# Nanobody side chains at the surface of an Mrr domain protein

The starting design is a nanobody (VHH) that rests on a patch of helices and strands on its target, a restriction endonuclease type IV Mrr domain-containing protein from Chloroflexota. The target sequence may cover only one domain.

Target: MPSTRELCQLARQAGYEVIGEQQIRTNRWLLTLRDAEHAELLVLVQARRLVVAADVQDLAELVQLRRASRGILLVYGGTFSPAAQRTLAELPGAPLQLCGALPPAAPPAPDERIKVVAPHPIG

Starting design: QVQLQESGGGLVQAGGSLRLSCAASGRTNIIFTMGWFRQAPGKEREFVAAIDWIRGTTNYADSVKGRFTISRDNAKNTVYLQMNSLKPEDTAVYYCAASVFYDPYAEYHYWGQGTQVTVSS

Residues are numbered sequentially along each chain, not by an antibody scheme. All structures and outcomes here are computed predictions, and none is backed by a binding measurement.

In the binder's CDR1, R27 pairs with target E61, I30 lies against target D58, E61 and L62, and F32 covers target Q22, I24 and L30. I54 in CDR2 also touches target I24. From CDR3, V100, H109 and Y110 gather around target L65, while E107 forms a salt bridge with target R67.

Every change is made in the binder, and each variant is built on and compared with the incumbent, the best design so far.

## 1. F101E

Q: What happens when CDR3 takes the change F101E?

A: The variant is predicted to bind better and becomes the incumbent. F101 lies against target R66, whereas E101 only grazes it. A negative charge may suit the neighborhood of an arginine, but no salt bridge appears, so the contacts leave the gain unexplained.

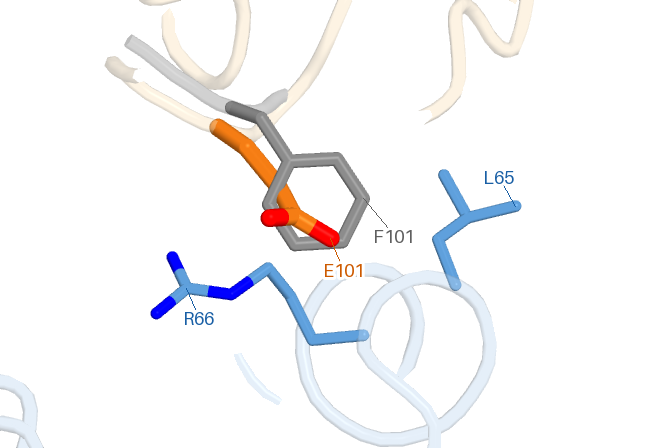
F101E is shown with target L65 and R66, with the old side chain in gray, the new one in orange and target residues in blue. These views use one predicted model apiece and draw its polar contacts as dashes; only those that persist from model to model count as bonds in the text.

## 2. R27F and Y110H

Q: How does the design fare with R27F in CDR1 and Y110H in CDR3?

A: Predicted binding is far weaker, and neither change is kept. In the incumbent, R27 hydrogen-bonds to target Q57 and forms salt bridges with D58 and E61, while Y110 hydrogen-bonds to target E61 and rests on L65. The variant has no reliable placement. Phenylalanine cannot supply arginine's charge, but either change could be responsible.

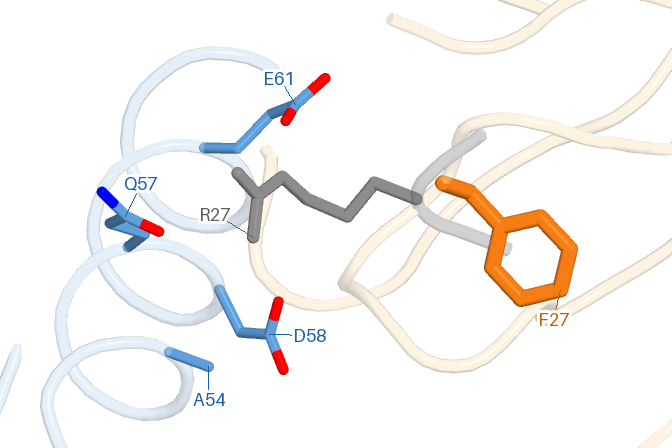
R27F is overlaid on the incumbent's pose, with target A54, Q57, D58 and E61.

## 3. Y110W

Q: What does Y110W do on its own?

A: Predicted affinity is about the same, so the incumbent stays. Tryptophan keeps the contact with target L65 but loses tyrosine's hydrogen bond to E61. Meanwhile, binder R27 gains a hydrogen bond to the backbone of target Q57. The tyrosine hydroxyl seems dispensable when a large ring still covers the leucine.

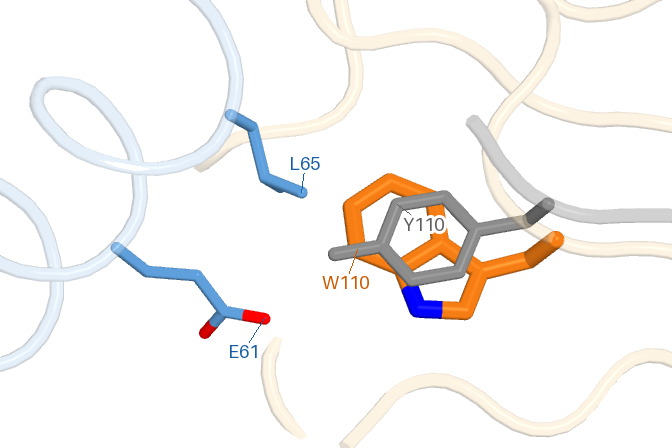
Y110W is shown with target E61 and L65.

## 4. H109L

Q: What is the effect of H109L, the neighboring position in CDR3?

A: This variant is predicted to bind far worse and is dropped. H109 sits against target L65, and with leucine there the complex cannot be modelled with confidence. Leucine might seem a natural partner for another leucine, but histidine's flat shape or polar nitrogens may matter more than added hydrophobicity.

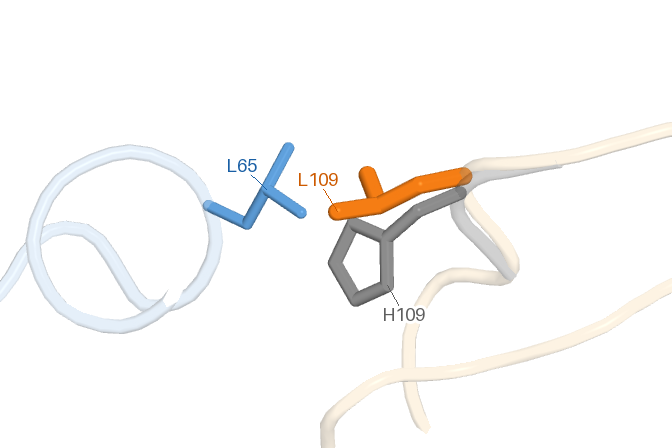
H109L is overlaid on the incumbent's pose, with target L65.

## 5. E107W

Q: How does E107W in CDR3 affect the design?

A: Predicted affinity is far lower, so E107 stays. The glutamate forms a salt bridge with R67 in a target loop, and the tryptophan variant finds no dependable binding position. Losing the charge pair is a likely cause, though the added bulk may contribute.

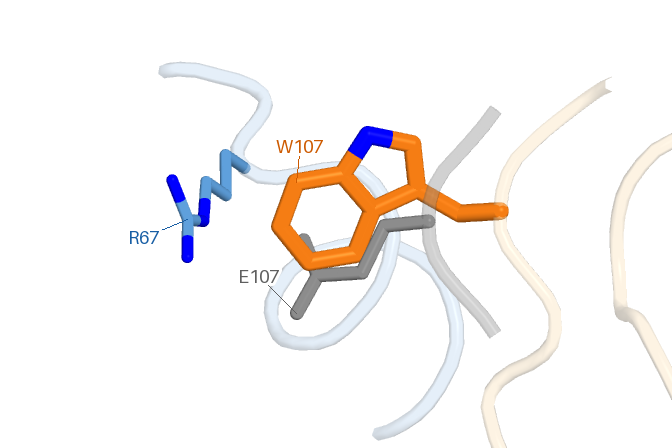
E107W is shown with target R67.

## 6. R55G

Q: What follows from R55G in CDR2?

A: Predicted binding is weaker, and the change is discarded. Neither residue touches the target consistently, and binder R27 even gains a hydrogen bond to the backbone of target Q57. The contacts do not account for the loss. Glycine might loosen the loop, or the arginine's charge might help from a distance.

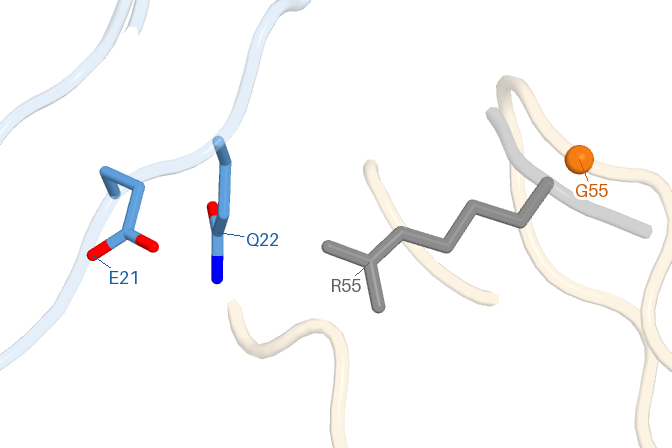
R55G is shown with target E21 and Q22.

## 7. N29H

Q: How does N29H in CDR1 compare with the incumbent?

A: It is predicted to bind worse and is not kept. In the incumbent, N29 hydrogen-bonds to target D58. Histidine retains that bond and also presses against D58, so no lost contact explains the result. The larger ring may fit this spot less comfortably.

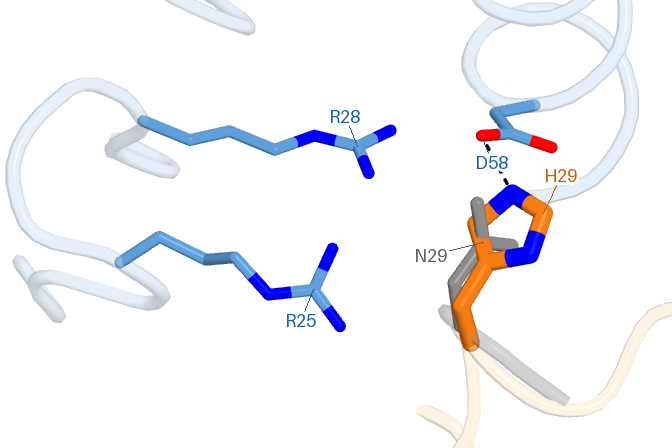
N29H is shown with target R25, R28 and D58.

## 8. I30K

Q: What happens with I30K in CDR1?

A: The design is predicted to bind far worse, and I30 remains. Isoleucine nestles against target D58, E61 and L62, while the lysine variant yields no trustworthy arrangement. Although acidic residues are nearby, this position probably needs nonpolar packing, and partly burying a charge would be costly.

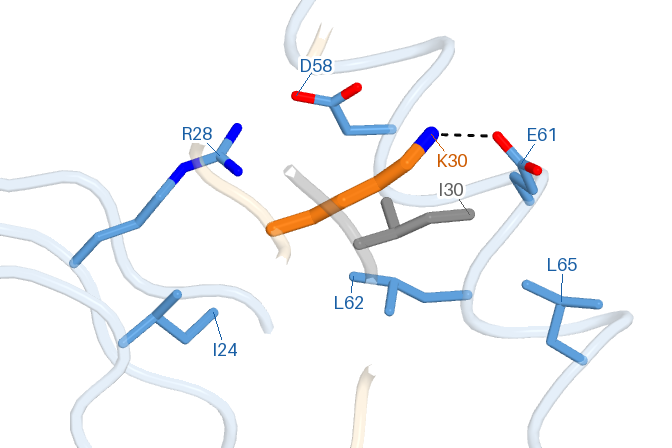
I30K is shown with target I24, R28, D58, E61, L62 and L65.

## 9. N29S and A106G

Q: What comes of combining N29S in CDR1 with A106G in CDR3?

A: Predicted affinity is higher, and both changes pass into the new incumbent. Serine keeps the hydrogen bond to target D58 and adds side-chain and backbone bonds to target R28. Position 106 has no stable target contact before or after.

The interface also shifts. The backbones of binder T28 and I31 bond to target R25, and binder F32 meets target Q23. In exchange, F32 leaves target L30, binder I54 leaves target I24, and binder V100 loses its backbone bond to target R66. A smaller residue may let CDR1 settle closer, but the gain cannot be assigned to either change alone.

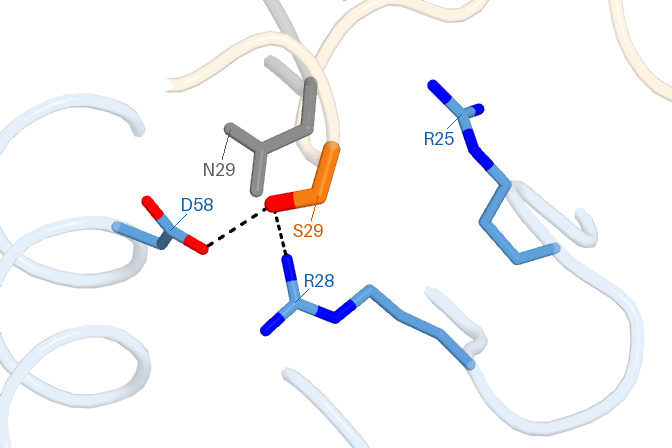
N29S is shown with target R25, R28 and D58.

## 10. Y110E

Q: What does the change Y110E do in CDR3?

A: Predicted binding becomes far weaker, so the incumbent stands. Y110 bonds to target E61 and covers L65, but with glutamate the binder's position is uncertain. The change removes the ring and would put a negative charge near E61, both plausible penalties given that tryptophan is tolerated.

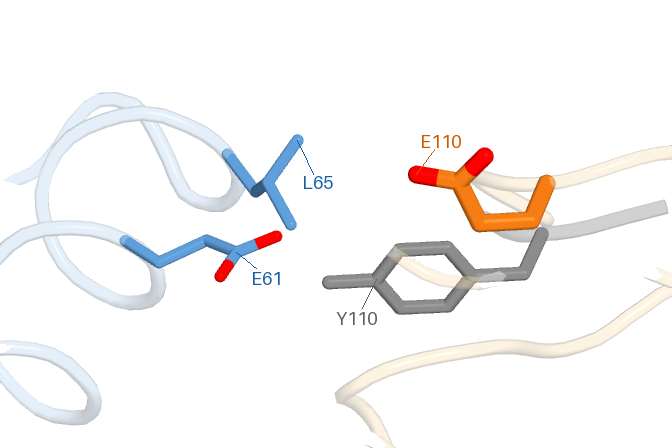
Y110E is shown with target E61 and L65.

## 11. Y102F

Q: How does the design respond to Y102F in CDR3?

A: It is predicted to bind better, making this variant the incumbent. Y102 only brushes target Q22, whereas phenylalanine sits against it. Binder F32 picks up target L30 and L62, and binder R27 bonds to the backbone of target A54. The bonds from binder T28 to target R25 and from binder S29 to target R28 disappear. Removing the hydroxyl may allow closer packing that outweighs those losses.

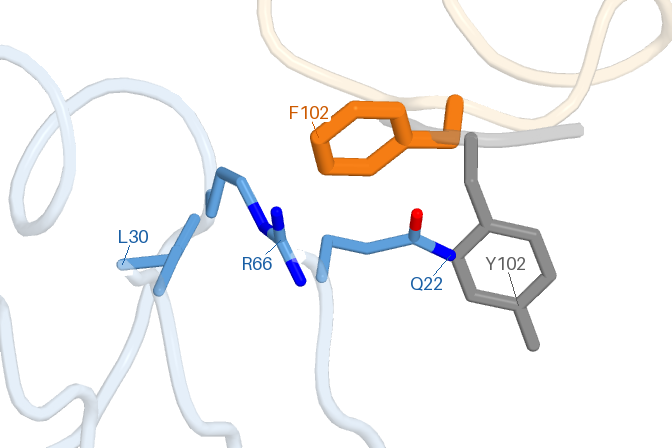
Y102F is shown with target Q22, L30 and R66.

## 12. R27H and Y110K

Q: What is the result of R27H together with Y110K?

A: Predicted affinity is lower, and both changes are dropped. H27 touches target Q57 and D58 and hydrogen-bonds to D58, but lacks arginine's salt bridges and its bonds to A54 and Q57. K110 forms a salt bridge with target E61 but gives up L65. Binder Q1, in the framework, also loses its backbone bond to E61. The new charge pair apparently does not offset these losses, though the effects of the two changes cannot be separated.

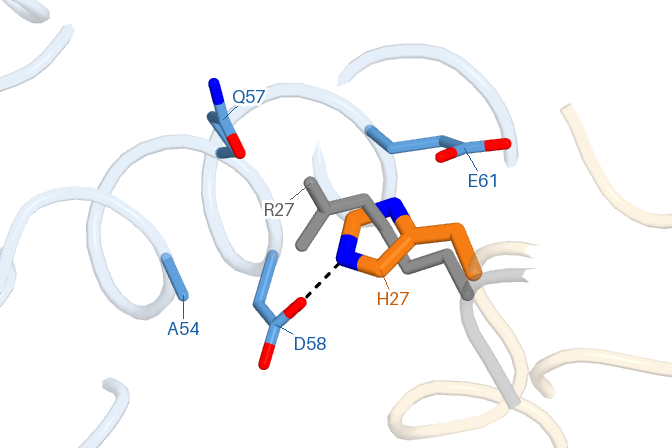
R27H is shown with target A54, Q57, D58 and E61.

## 13. F32Y

Q: What happens when CDR1 takes F32Y?

A: The variant is predicted to bind worse, so F32 stays. Phenylalanine contacts target I24, L30 and L62. Tyrosine keeps I24 but trades the leucines for packing and a hydrogen bond with target Q22. Binder T28 and S29 regain their bonds to target R25 and R28. The hydroxyl probably draws the ring away from a nonpolar patch that is worth more than the added bonds.

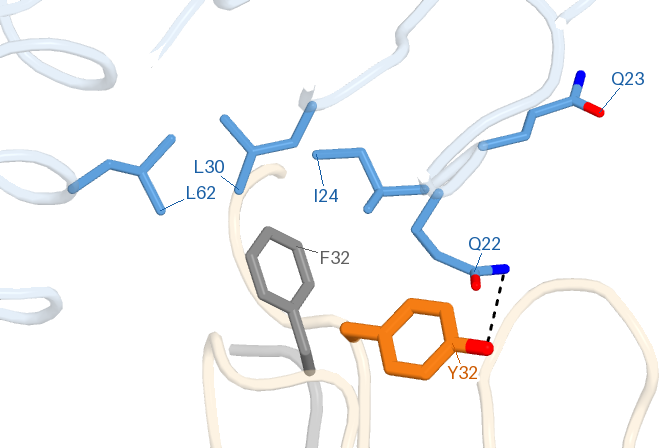
F32Y is shown with target Q22, Q23, I24, L30 and L62.

## 14. I54V

Q: What is the effect of I54V in CDR2?

A: Predicted binding is essentially unchanged, and the incumbent is retained. I54 again touches target I24 in the incumbent, and valine does the same. Isoleucine's extra carbon appears to add little.

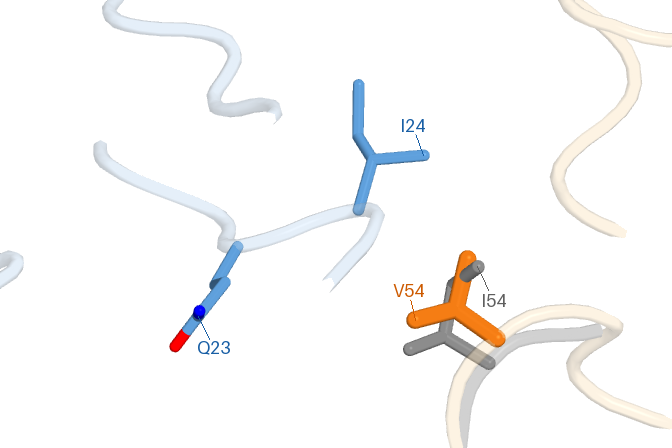
I54V is shown with target Q23 and I24.

## 15. I54L

Q: How does I54L fare at the same position?

A: Predicted binding is weaker, and the change is set aside. Leucine leaves target I24 for Q23 and R25. Binder T28, S29 and I31 gain backbone bonds to the target, but binder F32 loses target L30 and L62. Isoleucine and valine both branch next to the backbone, a shape that may hold this region in register better than leucine's.

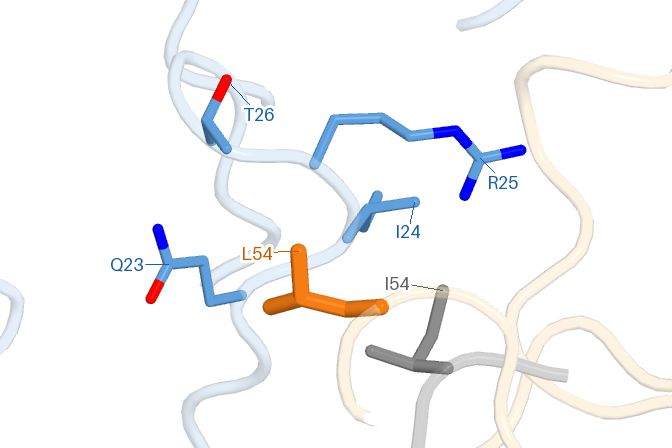
I54L is shown with target Q23, I24, R25 and T26.

## 16. R27K and F102L

Q: What comes of R27K in CDR1 with F102L in CDR3?

A: The pair is predicted to bind far worse and is discarded. Lysine still touches target Q57 and pairs with D58, but loses the salt bridge to E61 and the hydrogen bonds to A54 and Q57. L102 still contacts target Q22, while binder F32 loses target L62. Arginine's broad tip can reach more partners than lysine's, though the missing ring at 102 may also matter.

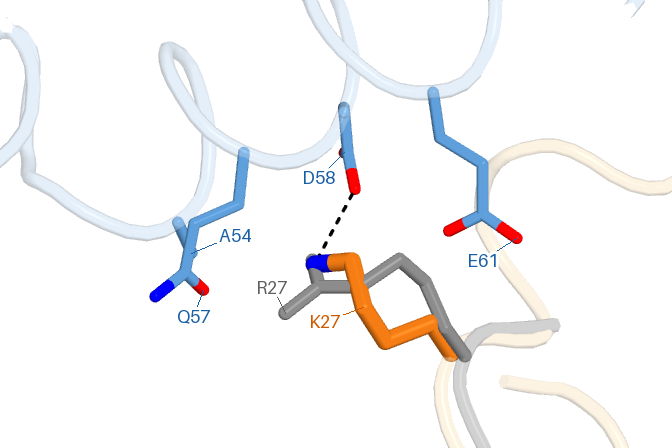
R27K is shown with target A54, Q57, D58 and E61.

## The final design and what the target favors

The best design overall is the variant from trial 11, carrying N29S, F101E, Y102F and A106G. It is predicted to bind far better than the start, although its modelled interface is only moderately certain.

Final design: QVQLQESGGGLVQAGGSLRLSCAASGRTSIIFTMGWFRQAPGKEREFVAAIDWIRGTTNYADSVKGRFTISRDNAKNTVYLQMNSLKPEDTAVYYCAASVEFDPYGEYHYWGQGTQVTVSS

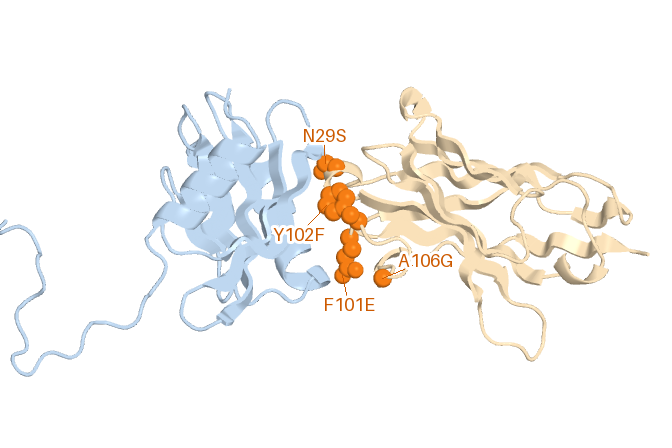
The whole final complex is shown with the target in pale blue, the binder in pale orange and the side chains that differ from the start as orange spheres.

The predictions favor a nonpolar center with matched charges around it. Binder I30 and F32 cover the patch formed by target I24, L30 and L62, helped by isoleucine or valine at 54. Target L65 is served by binder V100, H109 and a large aromatic residue at 110, while target Q22 suits phenylalanine at 102.

Among the charged positions, they favor binder E107 opposite target R67, E101 near target R66, and R27 against target D58 and E61. A small polar residue at 29 also seems to suit target D58. The evidence for R27 and S29 is less direct, since it comes from paired changes.

The predictions argue against lysine at 30, a hydroxyl on the ring at 32, histidine at 29, leucine at 54 or 109, glycine at 55, tryptophan at 107 and glutamate at 110. Extra hydrogen bonds are not favored when they cost F32 its nonpolar packing.